Interviewer: The target is a bacterial DNA-binding response regulator, and the binder is a 65-residue miniprotein.
Target sequence: MLLDLGLPDLDGITVIKRIREWSQVPIIVLSVREREDDKVAALDAGADDYLSKPFGVGELLARIRAALRRSLQEIPEPLFISNDLQVDLTSRRVTVGGIEIALTPTEYDILRLLVVHAGKVLIHRQILKQVWGSAYLEQPHVLRVNISNLRRKLESDPSRPQHIITEPGVGYRLRCAAPAGVPNGA
Starting binder: SHLIPMIIVMPPPHLVSEEEKRMVREVARRAFREVLGLSEEDVIEVEVREYPGPVVFHIRYERHQ

Predicted structure:
């Protein structure tokens, strides 16, 4: 995926804000400006770190390593389990009741996004942007069709979904549930 | 993976020397190799794009199969 900013005369803050519309990629800002207001503005826009020139090789190396390590620690657990649904993010394998389910690339991308944020409601706009891009923000039908297809493949009864839940007027979430038969007594 | 794992944003191009770009590129490659445990066979790509406002570095990697 190539980043296309598309606008002339963009400043660094605008670049950060544009990236944050669709990505949580680590962003480090290297700048000639030392004012606190400039540092705060970059961090408020979504930068992960800010380093003023002049800086040494060792300092830059340490900052890049730290940002990369923080990003790795924020990666969700590689195996998601909820009732009979299992999603292995490492192998891109999806099973229901132990049976491997074939998903299209788009279906998998939606499911992966829901898994990364399991339990949280993802708004329609966020899913559309992350999976299809900004050009599709006015095309909610592609999301609805793919959710319907996912439910047919993952739910025992697609009309009464237990995994992929609609939050009316807002978006979708992936339910986090204990494996079947586990008492809820803790 | 072909995902972009890090972006570095620098000042406008007239405030960034070729030596600084080279140094940032090489430091980024070194950091990725060390943290991710990449070998010399693994690819670390640093794409540099210059815009009127900033210089933007895209760092990605690909493990050898």
């Amino acid at each position: 995926m190539l980043l296309d900013l598309g606008l002339p005369d963009l400043d660094g803050i605008t670049v950060i804000k544009r990236i944050r519309e669709w990505s949580q990629v680590p962003i480090i800002v290297l700048s000639v400006r030392e004012r606190e207001d400039d540092k705060v503005a970059a961090l408020d826009a979504g930068a992960d770190d800010y380093l003023s020139k002049p800086f040494g090789v060792g300092e830059l190396l340490a900052r890049i390593r730290a940002a990369l390590r923080r990003s790795l620690q924020e990666i969700p657990e590689p195996l998601f389990i909820s009732n009979d649904l299992q999603v292995d993010l490492t192998s891109r394998r999806v099973t229901v009741g132990g049976i491997e389910i074939a998903l299209t690339p788009t279906e998998y991308d939606i499911l992966r996004l829901l898994v990364v944020h399991a339990g949280k409601v993802l708004i329609h706009r966020q899913i559309l942007k992350q999976v299809w891009g900004s050009a599709y923000l006015e095309q909610p039908h592609v999301l609805r069709v793919n959710i319907s297809n996912l439910r047919r493949k993952l739910e025992s009864d697609p009309s009464r979904p237990q995994h992929i839940i609609t939050e009316p007027g807002v978006g979708y979430r992936l339910r986090c549930a204990a494996p079947a038969g586990v008492p809820n007594g803790a | 993976s072909h995902l972009i794992p890090m972006i570095i944003v620098m000042p406008p191009p007239h405030l960034v020397s070729e030596e600084e770009k080279r140094m940032v590129r090489e430091v980024a490659r070194r950091a990725f190799r060390e943290v991710l445990g990449l070998s010399e066979e693994d690819v670390i790509e640093v794409e540099v794009r210059e815009y009127p406002g900033p210089v933007v570095f895209h760092i990605r990697y690909e493990r050898h199969q």

Designer: Nothing here is tested at the bench; the structures and every effect on binding are a model's predictions.

Interviewer: The first step makes two replacements in the binder, Met6→Gln + Tyr51→Phe. Met6 is in the first strand and Tyr51 in a loop. What happens?

Designer: Predicted binding is sharply reduced. In the template, Met6 lies against the target's Pro26, Ile28, Ile64, Ala67 and Leu68, while Tyr51 rests on its Leu5. Gln6 keeps only a faint touch on Val25 and Pro26, and Phe51 has no lasting contact. The whole pose moves, and the binder's Ile7 loses a backbone hydrogen bond with Pro26. A polar side chain probably suits that greasy pocket poorly, but the two replacements can't be separated here.

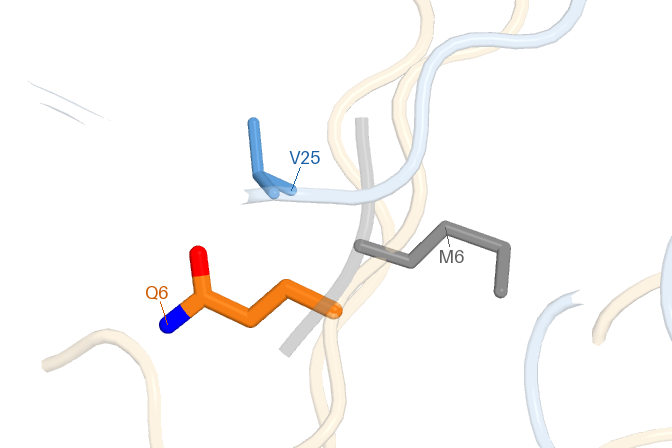
Met6→Gln, with the old binder laid onto the new pose: old side chain gray, new one orange, and the target's Val25 blue. Dashes in these pictures mark polar contacts in a single prediction; the text counts only contacts that most of the models share.

Interviewer: The template stays as it was, then. Next come Val24→Tyr + Phe32→Arg, both on the first helix.

Designer: Predicted affinity decreases by a large margin. Val24 normally packs against the target's Leu30, and Phe32 against its Leu68. With both replaced, the model finds no placement it trusts, so there are no new contacts to read. Arg32 would put a charge beside a nonpolar leucine, which may contribute, but the blame can't be divided between the two.

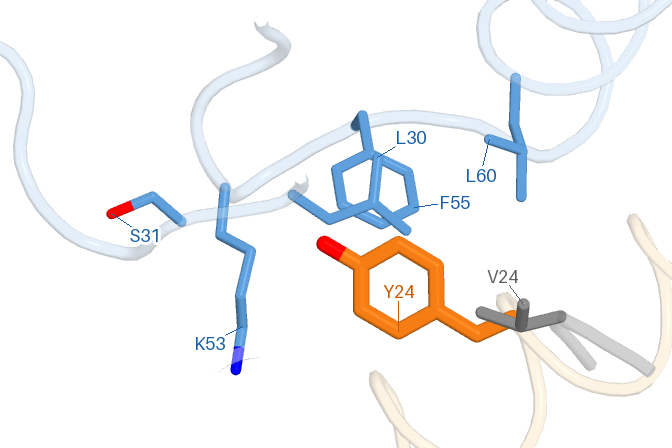
Val24→Tyr, with the variant laid onto the earlier design's pose, near the target's Leu30, Ser31, Lys53, Phe55 and Leu60.

Interviewer: From the same template, Pro52→Ile changes a loop residue near the binder's second and third strands.

Designer: Computed binding stays level. Pro52 leans on the target's Asp9. Ile52 keeps that contact, adds Pro8, and forms a backbone-to-backbone hydrogen bond with Pro8. The binder's Tyr51 also reaches Pro8. The extra contacts bring no predicted gain, and nothing in the model shows why.

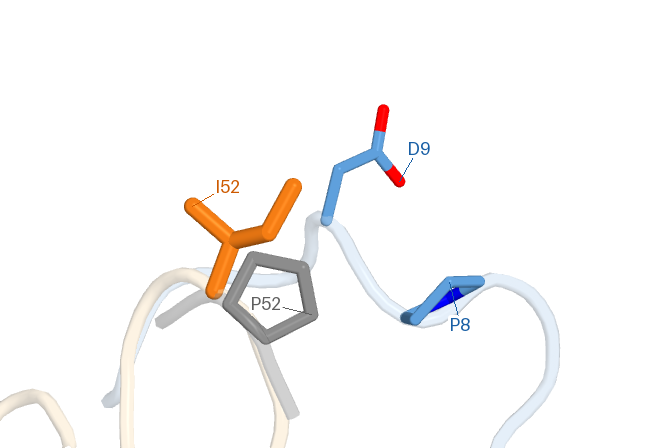
Pro52→Ile, with the target's Pro8 and Asp9.

Interviewer: The template is unchanged again. What about Glu19→Arg, a charge reversal early in the first helix?

Designer: It is predicted to be harmless, and no more than that. Neither Glu19 nor Arg19 holds a steady contact with the target. The binder's Arg49 picks up packing on the target's Leu3, without any predicted benefit. The likely reason for the flat result is simply that residue 19 sits away from the interface.

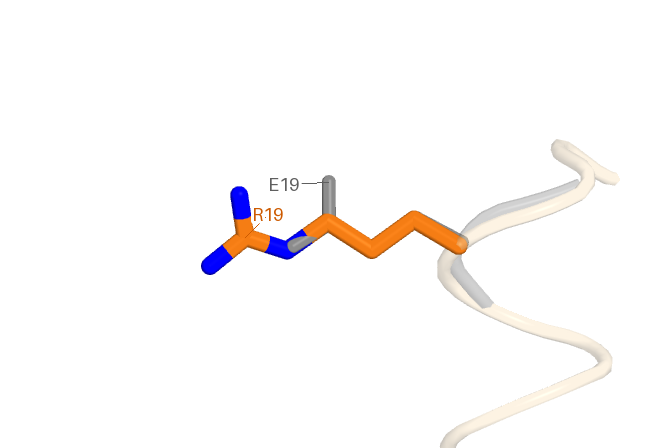
Glu19→Arg, with no target residue close enough to be drawn.

Interviewer: His58→Lys is in the third strand. How does that one fare?

Designer: Predicted binding is unchanged. His58 packs on the target's Leu3, and Lys58 does the same, perhaps through the nonpolar part of its long chain. One thing does go missing: the backbone hydrogen bond between the binder's Gly53 and the target's Leu10. The prediction doesn't register that as a cost.

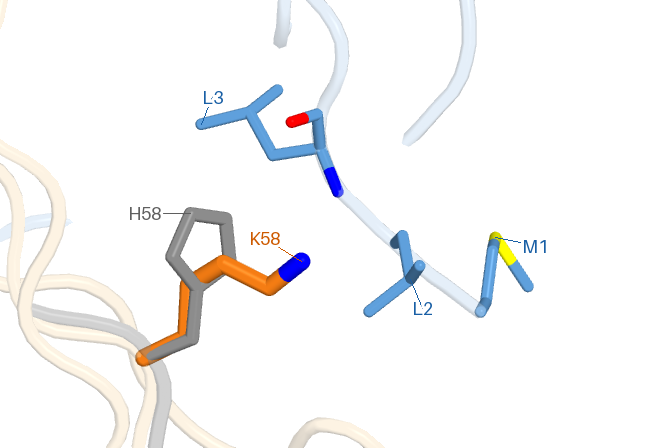
His58→Lys, with the target's Met1, Leu2 and Leu3.

Interviewer: So His58 stays in the template. Now residue 24 returns, this time alone, as Val24→Ile.

Designer: This replacement makes no difference to predicted affinity. Val24 packs on the target's Leu30, and so does Ile24. Both side chains are branched and nonpolar, differing by one carbon, so the contact probably keeps its character.

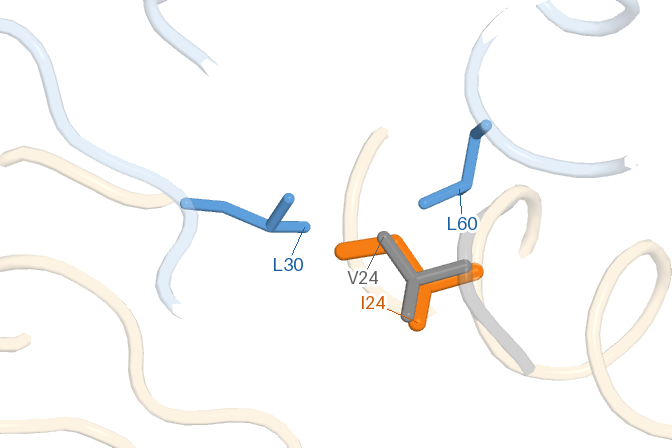
Val24→Ile, with the target's Leu30 and Leu60.

Interviewer: The next step also touches residue 24, with Val24→Trp + Ala31→Asp on the first helix.

Designer: Together they are predicted to be strongly harmful. In the template, Val24 meets the target's Leu30 and Ala31 meets its Ile64. The model can't place the altered binder with confidence. Asp31 would set a negative charge against nonpolar Ile64, a plausible problem, while Trp24 is far bulkier than valine. Either could be responsible, or both.

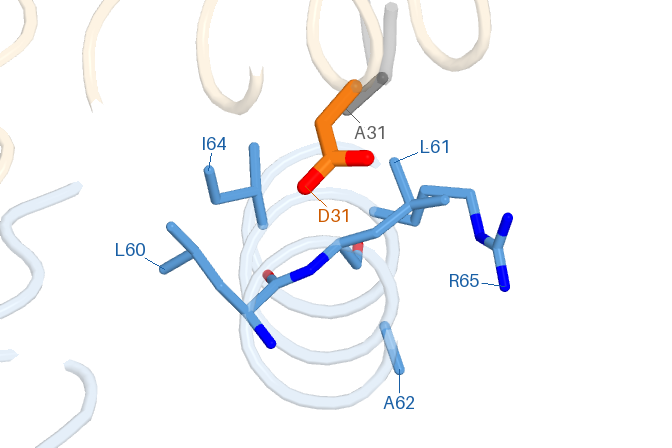
Ala31→Asp, with the variant laid onto the earlier design's pose, near the target's Leu60, Leu61, Ala62, Ile64 and Arg65.

Interviewer: Still the original template. Met6→Gly + Pro54→Met pairs the first strand with a loop. What does the model say?

Designer: Computed binding goes down steeply. Gly6 has no side chain to fill the space Met6 occupies, and only brushes the target's Val25 and Pro26. Met54, by contrast, holds on to Pro54's partners, Gly12 and Val15, and adds Asp11. Elsewhere, the binder's Leu36 loses Leu68, and Gly53 loses its backbone bond with Leu10. The missing bulk at residue 6 is a reasonable suspect, though the pairing leaves it unproven.

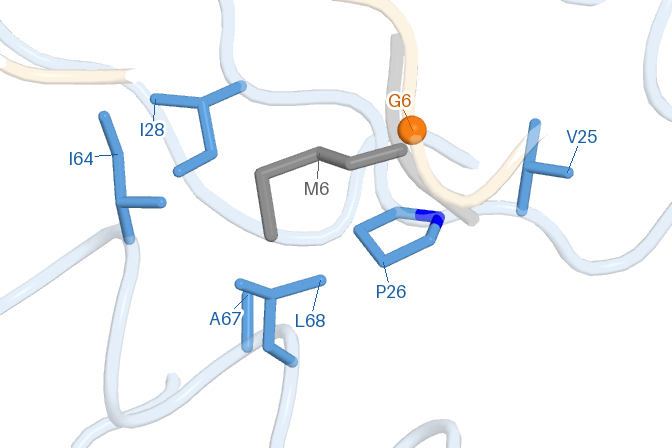
Met6→Gly, with the target's Val25, Pro26, Ile28, Ile64, Ala67 and Leu68.

Interviewer: What follows from Phe32→Pro + Arg49→Tyr, in the first helix and second strand?

Designer: Predicted affinity falls heavily. Phe32 packs on the target's Leu68, and Arg49's side chain hydrogen-bonds to the backbone of Leu3. No reliable pose emerges for the pair. Proline tends to disrupt a helix, so Pro32 may well do damage, but Tyr49 arrives with it and can't be cleared.

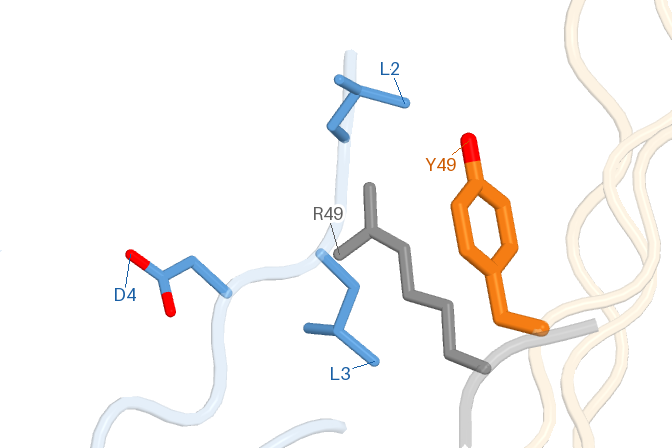
Arg49→Tyr, with the variant laid onto the earlier design's pose, near the target's Leu2, Leu3 and Asp4.

Interviewer: Pro11→Val stands alone, at the end of the first strand.

Designer: It is predicted to diminish binding, and by a lot. Pro11 packs on the target's Ser31 and Val32. With Val11, the model no longer gives a dependable pose. Both residues are nonpolar, so polarity doesn't explain the drop, and without a trusted structure the cause stays open.

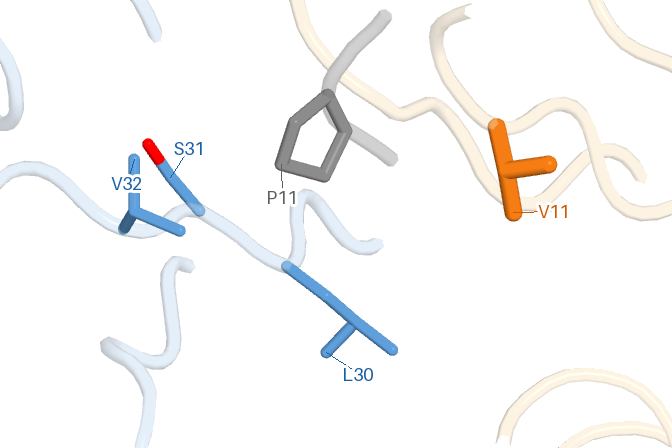
Pro11→Val, with the variant laid onto the earlier design's pose, near the target's Leu30, Ser31 and Val32.

Interviewer: Pro11 remains, then. The next step is Ile4→Leu + Phe32→Tyr, in the loop before the first strand and on the first helix.

Designer: Predicted binding is improved, by a clear step. Ile4 only grazes the target's Met1 and Val25, whereas Leu4 packs on Leu68, Ser71 and Leu72. Tyr32 stays on Leu68, as Phe32 does, keeping an aromatic ring there. The binder's Leu36 gives up its own contact with Leu68. The added nonpolar packing of Leu4 may help, but no variant tests either replacement alone.

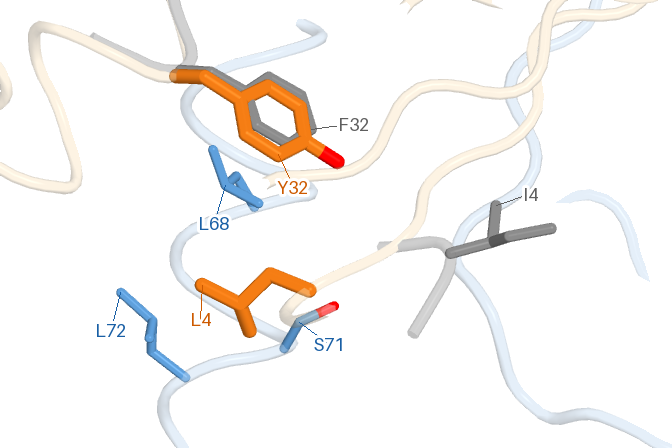
Ile4→Leu + Phe32→Tyr, with the old binder laid onto the new pose, near the target's Leu68, Ser71 and Leu72.

Interviewer: So the template now carries Leu4 and Tyr32. On that background, what does Met6→His do by itself?

Designer: It is predicted to be badly harmful. Here Met6 packs on the target's Pro26, Ile64, Ala67 and Leu68. His6 keeps Pro26 and Ile64 but loses the other two, and the binder's Pro11 lets go of Ser31. Histidine is more polar than methionine, which likely fits this nonpolar patch less well. No partner shares the blame this time.

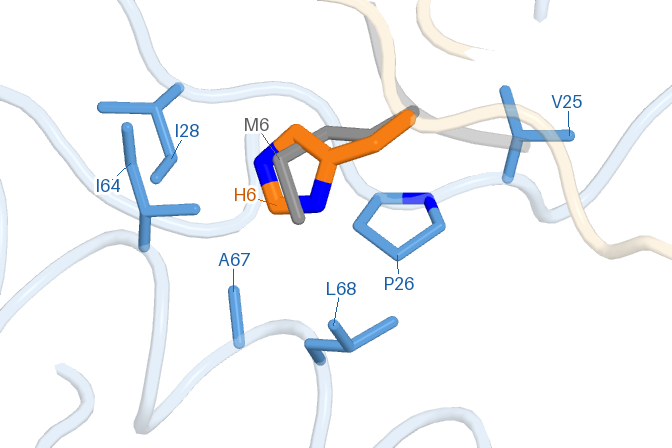
Met6→His, with the target's Val25, Pro26, Ile28, Ile64, Ala67 and Leu68.

Interviewer: The template keeps Met6. Now residue 11 again, as Pro11→Glu.

Designer: Computed binding goes up plainly. Pro11 packs on the target's Ser31 and Val32. Glu11 still packs on Ser31, pairs its backbone with Leu30 and Val32, and forms a salt bridge with Arg33. The binder's Met10 gains Lys53 and Phe55, while Val27 loses Val57. The opposite charges of Glu11 and Arg33 offer a likely reason.

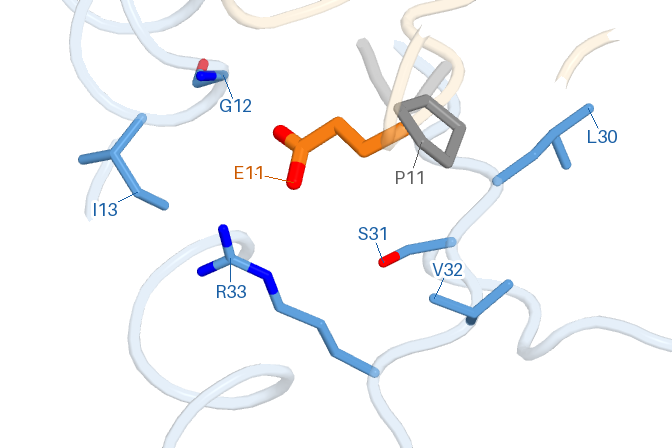
Pro11→Glu, with the target's Gly12, Ile13, Leu30, Ser31, Val32 and Arg33.

Interviewer: Glu11 joins Leu4 and Tyr32 in the template. What about Glu34→Gln + Arg60→Lys, on the first helix and third strand?

Designer: Predicted binding holds steady. Glu34 makes a salt bridge with the target's Arg65. Gln34 replaces it with a hydrogen bond and packs on the same arginine, so a polar link survives without the charge. Arg60 has only a slight touch on Met1, and Lys60 has no steady contact.

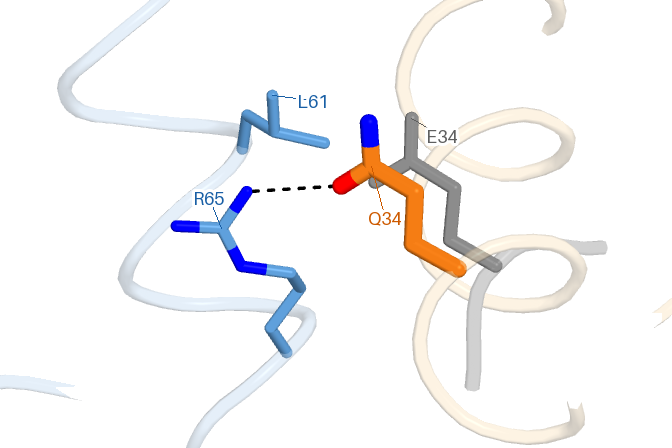
Glu34→Gln, with the target's Leu61 and Arg65.

Interviewer: Next, from that same template, Met6→Asp + Ala31→Tyr.

Designer: Predicted affinity drops severely. Met6 packs on the target's Pro26, Ile64, Ala67 and Leu68, and Ala31 also meets Ile64. The model offers no trustworthy pose for the double variant. Asp6 would bring a negative charge to a nonpolar patch, which probably hurts, while Tyr31 is much larger than alanine and may add to the trouble.

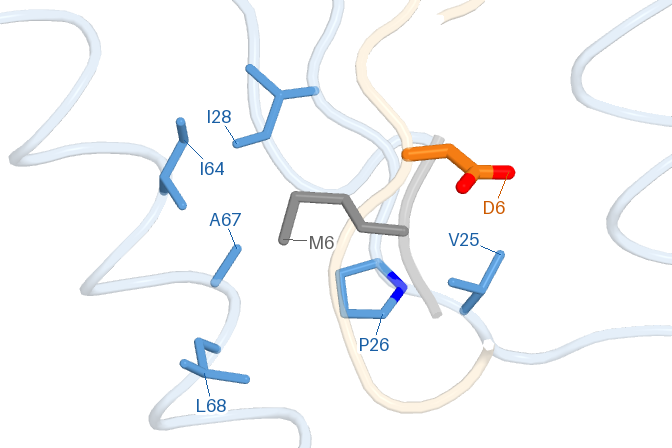
Met6→Asp, with the target's Val25, Pro26, Ile28, Ile64, Ala67 and Leu68.

Interviewer: And Glu11→Gln + Glu20→Lys, which changes two acidic residues together?

Designer: The pair is predicted to weaken binding greatly. Gln11 keeps the backbone pairing with the target's Leu30 and Val32 and the packing on Ser31, but loses the salt bridge to Arg33. Glu20's salt bridge with Lys53 goes too, and Lys20 has no steady contact. The binder's Leu15 also loses its backbone hydrogen bond to Lys53. Lys20 puts positive charge near positive charge, a likely penalty, but the share of each replacement is unknown.

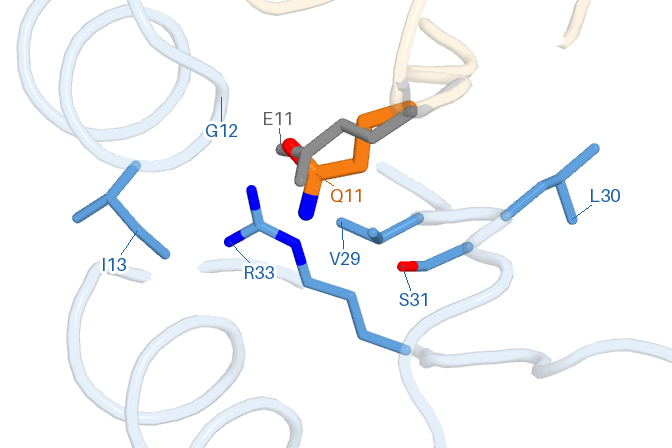
Glu11→Gln, with the target's Gly12, Ile13, Val29, Leu30, Ser31 and Arg33.

Interviewer: The template holds both glutamates. How does Leu36→Asn, on the first helix, turn out?

Designer: It leaves predicted binding where it is. Leu36 packs on the target's Leu72, and Asn36 scarcely reaches it. Leu4 loses Leu72 as well, and Met6 trades Ala67 for Ile28. Those losses would suggest a cost, yet none is predicted, and the contacts don't say why.

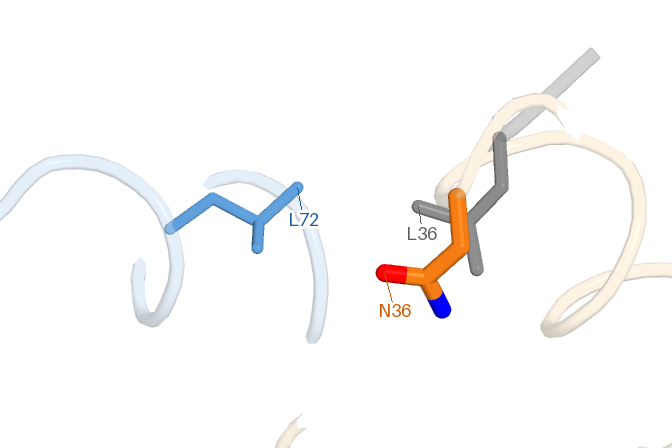
Leu36→Asn, with the target's Leu72.

Interviewer: And Arg60→Phe, in the third strand?

Designer: No change in predicted affinity. Arg60 barely reaches the target's Met1, and Phe60 makes no steady contact at all. With so little at stake there, a large change of side chain probably has little to disturb.

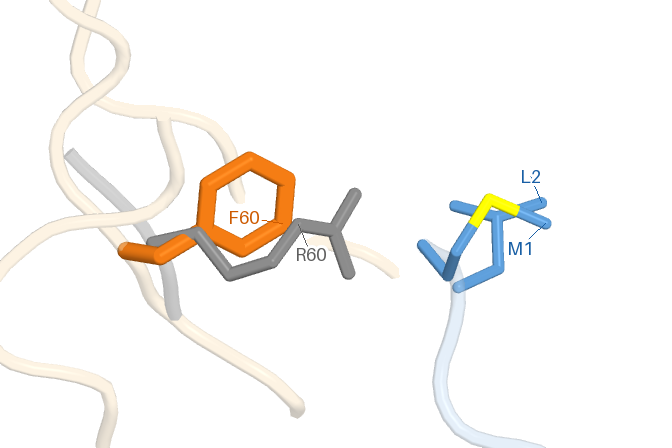
Arg60→Phe, with the target's Met1 and Leu2.

Interviewer: Which design stands as the overall best?

Designer: The template with Ile4→Leu, Phe32→Tyr and Pro11→Glu. Its predicted binding is far better than the starting design's, and its modelled interface is confident.
Best binder: SHLLPMIIVMEPPHLVSEEEKRMVREVARRAYREVLGLSEEDVIEVEVREYPGPVVFHIRYERHQ

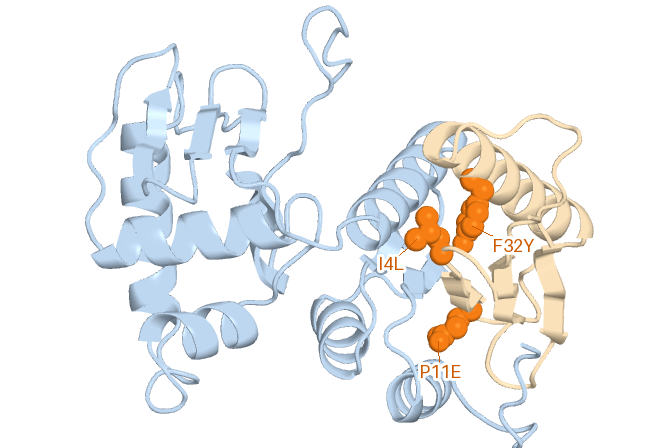
The whole final complex, target pale blue and binder pale orange, with the side chains that differ from the start as orange spheres.

Interviewer: What does this target want from a binder?

Designer: The predictions favor a large nonpolar side chain at residue 6, set against the target's Pro26, Ile64, Ala67 and Leu68. Histidine alone is predicted to be harmful there, and glutamine, glycine and aspartate all appear in steps that fail in the model, though each with a partner. Beside it, the first strand's backbone pairs with Pro26, Ile28 and Leu30, so that edge is worth preserving.

At residue 11, glutamate is favored, facing Arg33; valine is not. Keeping acids at both 11 and 20, opposite Arg33 and Lys53, looks prudent, although their joint replacement doesn't show which matters more.

On the helix, residue 24 accepts valine or isoleucine against Leu30. Tyrosine and tryptophan appear there only in failing pairs, so the doubt remains. Small, uncharged Ala31 is the safer choice beside Ile64, again on paired evidence. An aromatic residue at 32 suits Leu68, and Leu4 adds nonpolar contact nearby, but their gain is shared.

Residues 19, 24, 36, 52, 58 and 60 each tolerate at least one replacement tried alone, so they offer some freedom. What the predictions advise against is polarity or lost bulk at residue 6, and giving up the acids that face the target's basic residues.